The target was an Ig-like domain-containing protein from Boreoeutheria. Its site was a face of β-strands bearing aromatic and aliphatic side chains, bordered by loops with several charges.

Target sequence: GDSVTQTEGVVTLPEKASLTLKCTYQSSYSGFLLWYVQYQNKELEMLLKSSLGNQKVTSRGFEATHISSDSSFHLQKSSGQTSDSAVYYCALSDK

Starting antibody Fv: VH: QVQLQESGPGLVKPSQTLSLTCSFSGFSLPTGWVSIGWIRQPSGKGLEWLAHIDVVNEKDYNPSLKSRLTISKDTSKNQVSLKITSVTAADTAVYFCAHLRSFTLDRRYWGQGTLVTVSS VL: DIQMTQSTSSLSASVGDRVTITCRASQSISNFLNWYQQKPGKAVKLLIYYASKLGSGVPSRFSGSGSGTDYTLTISSLQQEDFATYFCQQHYSDPLTFGQGTKLEIK

Predicted complex (target, then binder):
């Protein structure tokens, strides 16, 4: 069946540290990839959703690009903050 | 493993509010609750999608019914609820909750349905 | 809204028959189409997703085909447990819409 594999989502981030979380998937479907974030004591939030044109998407200093040849949607932030410490989840969506 | 179960009043009088609850279990990640929604089927008729709510509280409603519908979730209880206001006999149906959108595309999970009758 | 039409409301067949059920969308839905099986008193079961992919745990006698606006569910050799109502459903755009259903009955 379809699957998503990601780097461990629990992140403790020092100030100015870079963040990279890998996400790869196994599916032939043409839907969307998503990154969600859950800050301590908060509800889950959508962070990034892949674009139809496979262009880089950005939000809150985070970026990701859906690369279909690699089946990937890696999350990156080059200069993080301690407030970026959170749990991160990668997912597929059919809309 | 994944299970959804509807709970409803059975009988509701016209003009009242119908309240339904979907209890779910067996998802291993928060993103496993990507979208839980409600579908209804009047006797001898087809399925009609009503609403869904996703893991980040994004809500979508069937436009023809939107003014009467409210969907919500209680993450601590693993529940999704639907309210339909000002019910009439046309709202008599079997109501299903279902896992409508998911990161696990080869699976969809539905409850077995609960009958609600709107009658004086 | 995208209308989904199943032109046959009921179909009679015998165990062992090959059965086809058709579904037509009012506009192209790019294979964002599911097929479901419904039996009275039981949870609805996903059979086919993305027009042609077999759902988890679904017997290989079920298959789906089609593209654009025209889609087909095929049961290659009908079994006793396959007598049920079959619905197509598009998820290309909201609102999610279903075909009217095709009831498959024993001959």
């Amino acid at each position: 069946g379809d699957s998503v594999t990601q780097t461990e989502g629990v992140v403790t981030l020092p100030e100015k540290a870079s963040l990279t979380l890998k996400c790869t998937y196994q599916s032939s479907y043409s839907g969307f990839l998503l990154w969600y974030v859950q800050y301590q004591n908060k509800e889950l939030e959508m962070l990034l959703k892949s674009s139809l044109g496979n262009q880089k998407v950005t939000s809150r200093g985070f970026e990701a690009t859906h690369i279909s040849s690699d089946s990937s949607f890696h999350l990156q932030k080059s200069s993080g903050q301690t407030s970026d410490s959170a749990v991160y989840y990668c997912a597929l969506s059919d809309k | 493993q994944v299970q959804l179960q509807e709970s409803g009043p059975g009988l509701v009088k016209p003009s009242q509010t119908l309240s339904l609850t979907c209890s779910f279990s067996g998802f291993s990640l928060p993103t496993g609750w990507v979208s839980i929604g409600w579908i209804r089927q009047p006797s001898g008729k087809g399925l009609e999608w009503l609403a869904h709510i996703d893991v980040v509280n994004e809500k979508d409603y069937n436009p023809s019914l939107k003014s009467r519908l409210t969907i919500s979730k209680d993450t601590s209880k693993n529940q999704v609820s639907l309210k339909i206001t000002s019910v009439t006999a046309a709202d008599t149906a079997v109501y299903f909750c279902a896992h409508l959108r998911s990161f696990t595309l080869d699976r969809r999970y539905w409850g077995q349905g609960t009958l609600v009758t709107v009658s004086s | 809204d995208i209308q989904m039409t199943q032109s046959t409301s009921s179909l009679s067949a015998s165990v062992g028959d090959r059965v086809t059920i058709t579904c037509r969308a009012s506009q192209s839905i790019s294979n964002f189409l599911n097929w479901y099986q419904q039996k009275p008193g039981k949870a609805v079961k996903l059979l086919i997703y993305y027009a042609s992919k077999l759902g988890s745990g679904v017997p290989s006698r079920f298959s789906g085909s089609g593209s654009g606006t025209d889609y087909t569910l095929t049961i290659s050799s009908l079994q006793q447990e396959d007598f049920a109502t079959y619905f197509c459903q598009q998820h290309y755009s909201d609102p999610l819409t279903f075909g009217q259903g095709t009831k498959l009955e024993i001959k």

Numbering runs sequentially along each chain; antibody residues are marked VH or VL, and unmarked residues are the target's. At the start, CDR-H1 and CDR-H2 covered the strands around Y36 and Y89, while CDR-H3 and VL met the loops at Y29 and D94. Every structure and outcome here was computed, and none was measured in a laboratory. Each mutant was built on the best design so far, called the baseline, and its swaps were carried forward only where stated.

## VH R101Y

VH R101 lay against D94 and K95, close to the lysine's like charge. Next to the baseline, the mutant was predicted to bind equally well. Tyrosine kept both neighbours, and VH H52 gained a hydrogen bond to K95, suggesting that the charge was dispensable in this background.

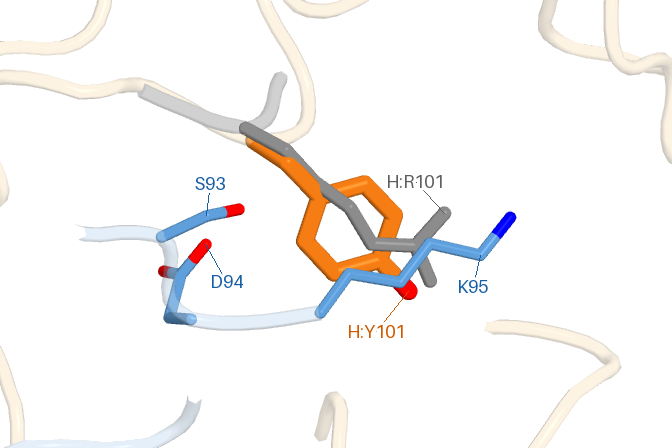
VH R101Y beside target S93, D94 and K95, with the old side chain gray, the new one orange and target residues blue. Dashes in these pictures mark polar contacts in a single prediction; the discussion ignores those that don't recur across predictions.

## VH T31R/S102G

VH T31 rested on Y36, Y89 and A91, and VH S102 grazed L92. The mutant was expected to bind more avidly, and became the baseline. Arginine hydrogen-bonded to Q6 and the C90 backbone, while the glycine backbone bonded to D94. Longer reach and a more pliant loop may both have helped, but neither swap was tested alone.

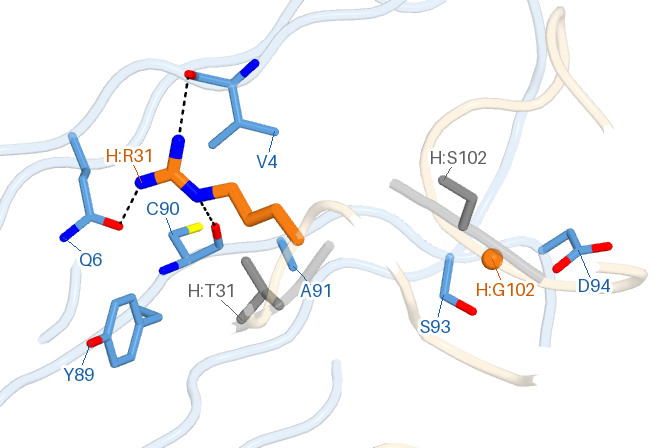
VH T31R/S102G with target Q6, Y89, C90, A91 and D94.

## VH L29V/P30W/V56R

VH L29 brushed Y89, VH P30 sat on L44 and Y89, and VH V56 met Y36, L44 and E45. All told, modelled binding was weaker. The pose shifted, neither new CDR-H1 residue held a steady contact, and arginine only skimmed M46. The bulkier residues perhaps fitted this largely nonpolar patch poorly.

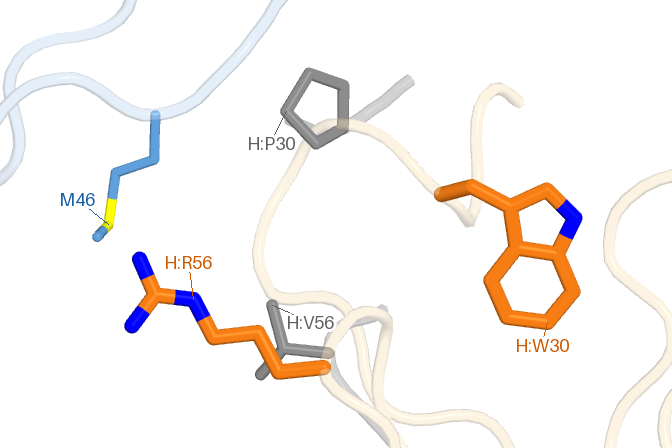
VH V56R and P30W with target M46, the old binder laid onto the new pose.

## VH L105D and VL D94L

VH L105 contacted target Y29 and D94, while VL D94 formed a salt bridge with K95. Predicted affinity came out behind the baseline's. In a shifted pose, neither replacement engaged the target steadily, and VH D60 also lost its bridge to K95. Adding an acid near target D94 and removing one near K95 could each have been costly.

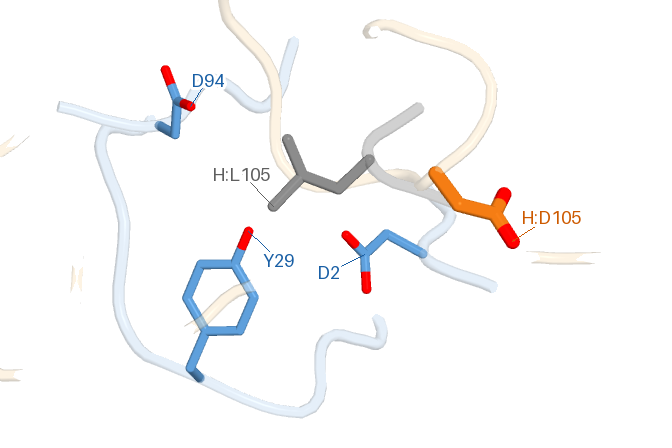
VH L105D with target D2, Y29 and D94.

## VH L105K

The same CDR-H3 leucine, lying on Y29 and D94, became lysine. The swap was expected to weaken the complex. Lysine kept both contacts and paired with D2, but the salt bridges from VH D60 to K95 and VH R101 to D94 disappeared. One new ion pair apparently did not repay the loss of two.

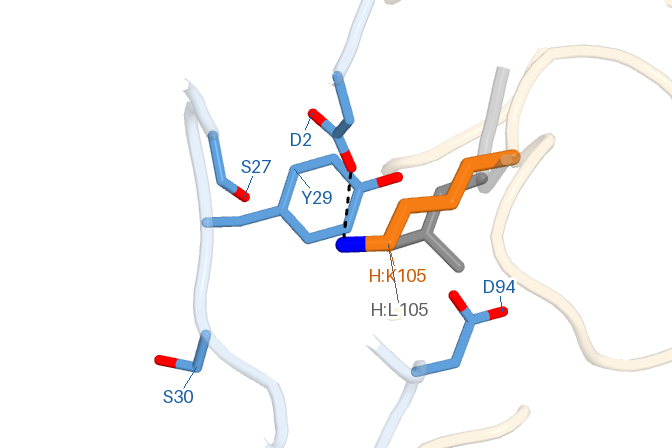
VH L105K among target D2, Y29 and D94.

## VH V55P

In CDR-H2, VH V55 leaned on Y36 and L44. Next to the baseline, the proline mutant bound equally well in the prediction. Proline only grazed L44, but VH W33 gained contacts with L44 and Y89, which may have compensated.

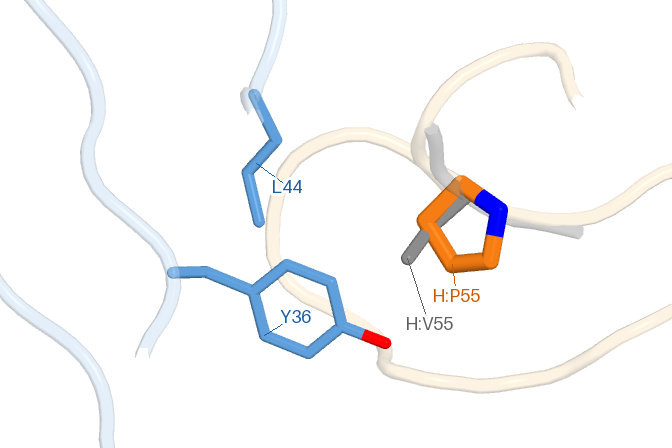
VH V55P beside target Y36 and L44.

## VH F103L

VH F103 in CDR-H3 covered S3, V4 and L92. The mutant was expected to bind just as the baseline did. Leucine settled on A91 instead and VH T104 reached D2, seemingly an even exchange of packing.

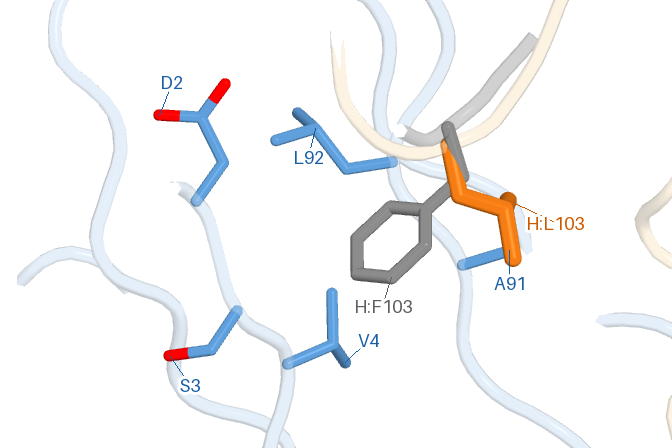
VH F103L with target D2, S3, V4, A91 and L92.

## VH V34W

VH V34 in CDR-H1 made only glancing contact with Y36, L92 and S93. Overall, the mutant was computed to bind more weakly. Tryptophan found no steady partner, and D94 lost its salt bridge with VH R101 and its hydrogen bond with VL H91. The large ring may have disturbed neighbouring loops.

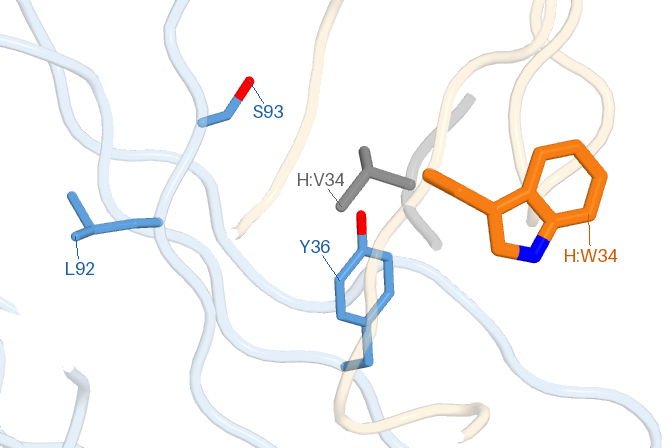
VH V34W with target Y36, L92 and S93.

## VH R101K

In this baseline, VH R101 lay along D94 and K95 and also formed a salt bridge with D94. The mutant's predicted affinity fell behind. Lysine scarcely reached either residue, and the links from VH D60 to K95 and VL H91 to D94 were lost. Positive charge alone seemed insufficient without arginine's reach and broad, flat tip.

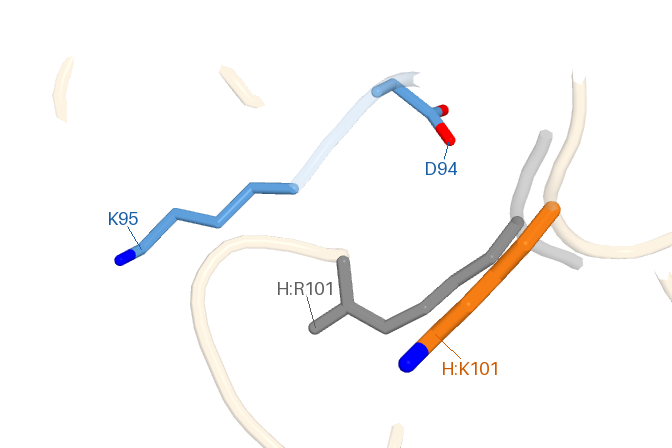
VH R101K beside target D94 and K95.

## VH F103M

Methionine replaced the VH F103 ring that rested on S3, V4 and L92. This was expected to strengthen the complex, and the swap was kept. The new residue touched L92 and hydrogen-bonded to Y29 through its backbone. A flexible, unbranched chain may have fitted here better than either phenylalanine or leucine.

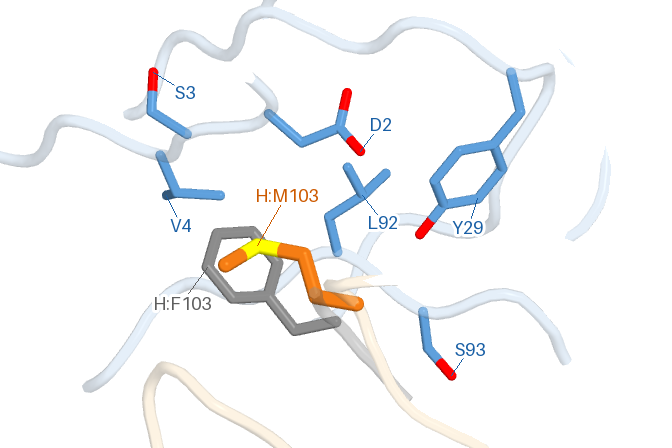
VH F103M with target S3, V4, Y29 and L92.

## VH G32S

VH G32 in CDR-H1 had no lasting contact with the target. The serine mutant was predicted to bind better than the baseline, and replaced it. Serine merely brushed Y36, but adjacent VH W33 gained a contact with A91. The benefit was possibly indirect, since replacing glycine restricts a loop's freedom.

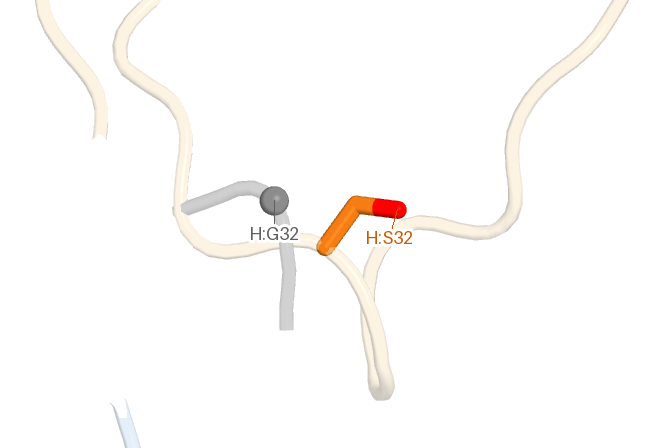
VH G32S, with no target residue near enough to be drawn.

## VH M103F

VH M103, which touched S3, V4 and L92 and bonded to Y29, was returned to phenylalanine. The mutant was expected to bind far less avidly. The ring kept the same packing partners, a backbone bond to L92 replaced that to Y29, and VH W33 left A91. These modest changes did not readily explain so large a loss.

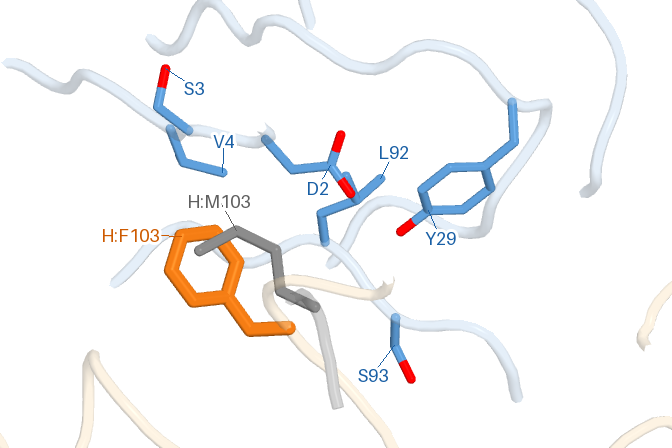
VH M103F with target S3, V4, Y29 and L92.

## VH H52E

VH H52 in CDR-H2 held no steady target contact. All told, modelled binding was much weaker. Glutamate made no contact either, but VH D60 lost its salt bridge to K95, and packing by VH W33 on A91 and VH R101 on D94 lapsed. The added acid may have upset the nearby charge network.

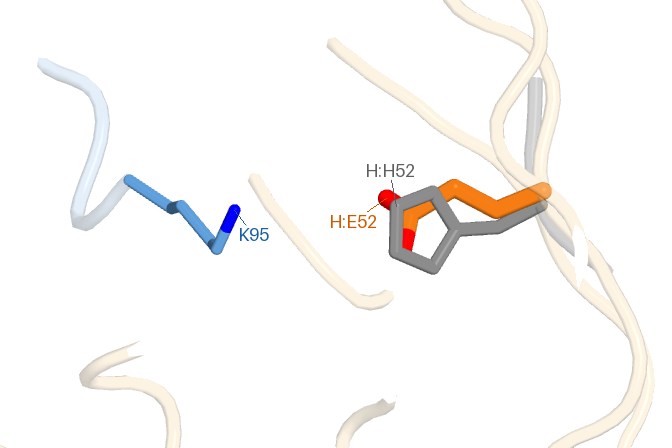
VH H52E with target K95.

## VH S32W/M103V and VL H91Y

VH S32 grazed Y36, VH M103 engaged S3, V4, Y29 and L92, and VL H91 hydrogen-bonded to target D94. Computed affinity came out far behind the baseline's. Tryptophan reached Q38, L44 and Y89, but valine only skimmed A91, L92 and S93, and tyrosine touched D94 without the hydrogen bond. The losses plausibly outweighed the gain, though no single swap could be blamed.

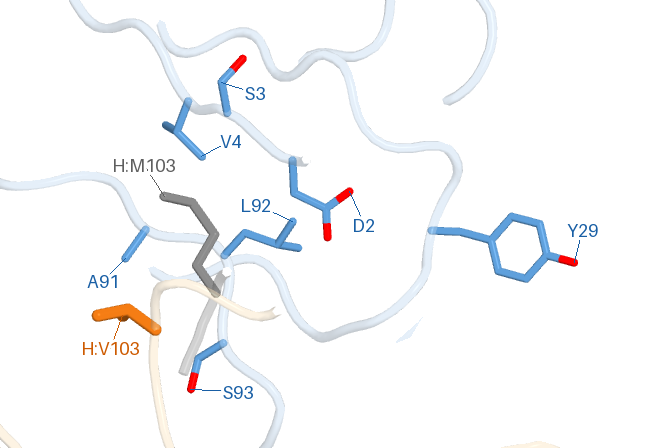
VH M103V with target S3, V4, Y29, A91, L92 and S93.

## VH N57D/R108E

VH N57 hydrogen-bonded to E43, and VH R108 formed a salt bridge with D94. Together the swaps were expected to weaken the complex greatly. The antibody could not be placed reliably, so its new contacts were unknown. Repulsion was a likely cause, as each swap put an acid at a position that had faced a target acid.

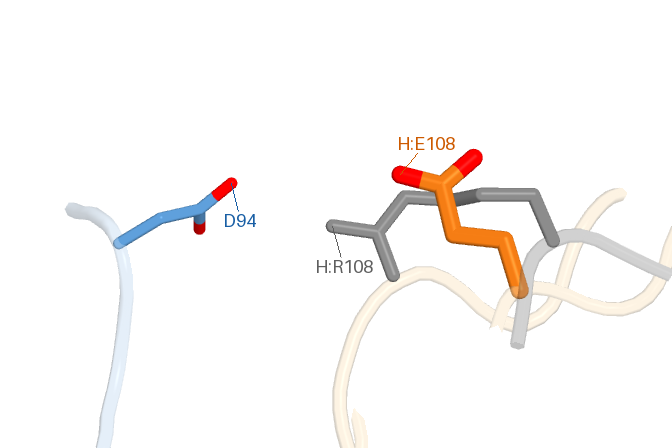
VH R108E with target D94.

## VH R101W

VH R101 still paired with D94 and lay against K95. Next to the baseline, the tryptophan mutant was predicted to bind far worse. The indole retained only K95, VL H91 lost its bond to D94, and VH M103 moved from Y29 and L92 to A91. Tyrosine had been tolerated before the salt bridge formed, so both the lost bridge and the greater bulk may have mattered.

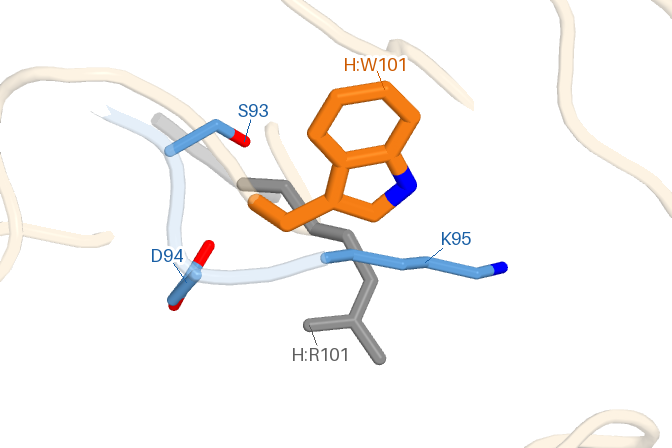
VH R101W beside target S93, D94 and K95.

## VH W33V/V56Y/M103F

VH W33 spanned L34, Y36, M46, A91 and S93; VH V56 met Y36 and L44 through M46; VH M103 engaged S3, V4, Y29 and L92. The mutant was expected to bind much less avidly. Valine made no steady contact, tyrosine kept its predecessor's partners, and phenylalanine lay on A91 with a backbone bond to L92. Losing the broad indole probably hurt, but VH M103F alone had already caused a large drop.

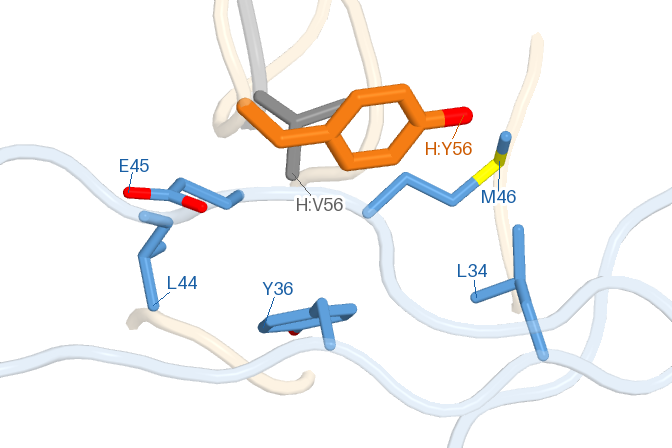
VH V56Y with target L34, Y36, L44, E45 and M46.

## VH S32L/V55M and VL Y50M

VH S32 brushed Y36, VH V55 rested on Y36 and L44, and VL Y50 lay against Y29. On balance, the mutant was predicted to bind more strongly, and all three swaps were kept. Leucine still only grazed Y36, while VH M55 met L44 and VL M50 met Y29. VH R31 gained hydrogen bonds to Y36 and the V4 and C90 backbones, although VH V56 left Y36 and VH M103 lost its bond to Y29. Better seating of CDR-H1 may have been responsible, but the swaps were not tested separately.

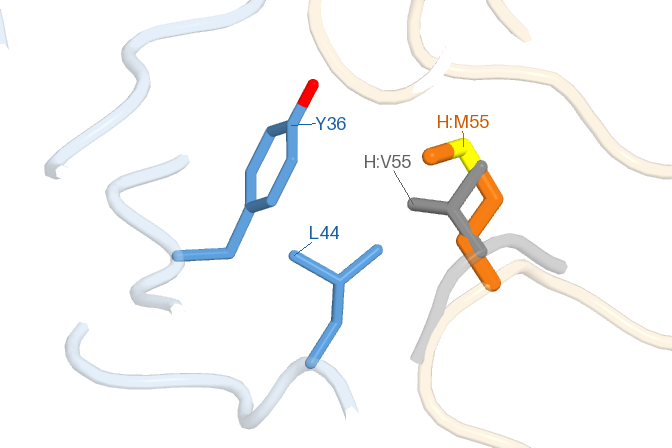
VH V55M beside target Y36 and L44.

## The resulting design

The best design carried VH T31R/G32L/V55M/S102G/F103M and VL Y50M. It was predicted to bind far better than the start, through a confidently modelled interface.

Final Fv: VH: QVQLQESGPGLVKPSQTLSLTCSFSGFSLPRLWVSIGWIRQPSGKGLEWLAHIDMVNEKDYNPSLKSRLTISKDTSKNQVSLKITSVTAADTAVYFCAHLRGMTLDRRYWGQGTLVTVSS VL: DIQMTQSTSSLSASVGDRVTITCRASQSISNFLNWYQQKPGKAVKLLIYMASKLGSGVPSRFSGSGSGTDYTLTISSLQQEDFATYFCQQHYSDPLTFGQGTKLEIK

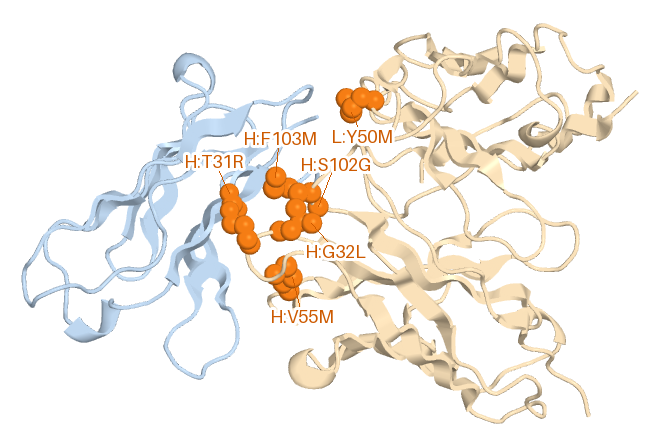
The whole final complex, with the target pale blue, the binder pale orange and side chains that differ from the start as orange spheres.

## What the target asked of a binder

On the strand face, the predictions favored nonpolar cover: VH P30 on L44 and Y89, the broad ring of VH W33 across L34, Y36, M46 and A91, and VH M55 and V56 around L44. Beside them, VH R31 supplied hydrogen bonds to the target backbone. Against L92, flexible methionine at VH 103 was preferred to phenylalanine, while leucine offered no gain. Serine improved on glycine at VH 32, where leucine also served in combination.

In the loops, the favored designs surrounded Y29 with VH L105, VL F32 and VL M50, and matched the adjacent charges of D94 and K95. Target D94 took arginines at VH 101 and 108, plus hydrogen bonds from VL H91 and the VH G102 backbone. Target K95 took the acids VH D60 and VL D94.

The predictions argued against a charge at VH 105, lysine or tryptophan at VH 101, and acids facing the target's acids. They also disfavored tryptophan at VH 34 and glutamate at VH 52, positions that hardly touched the target. Many of the mutants predicted to bind more weakly had lost bonds to D94 or K95, making that network the first thing to preserve.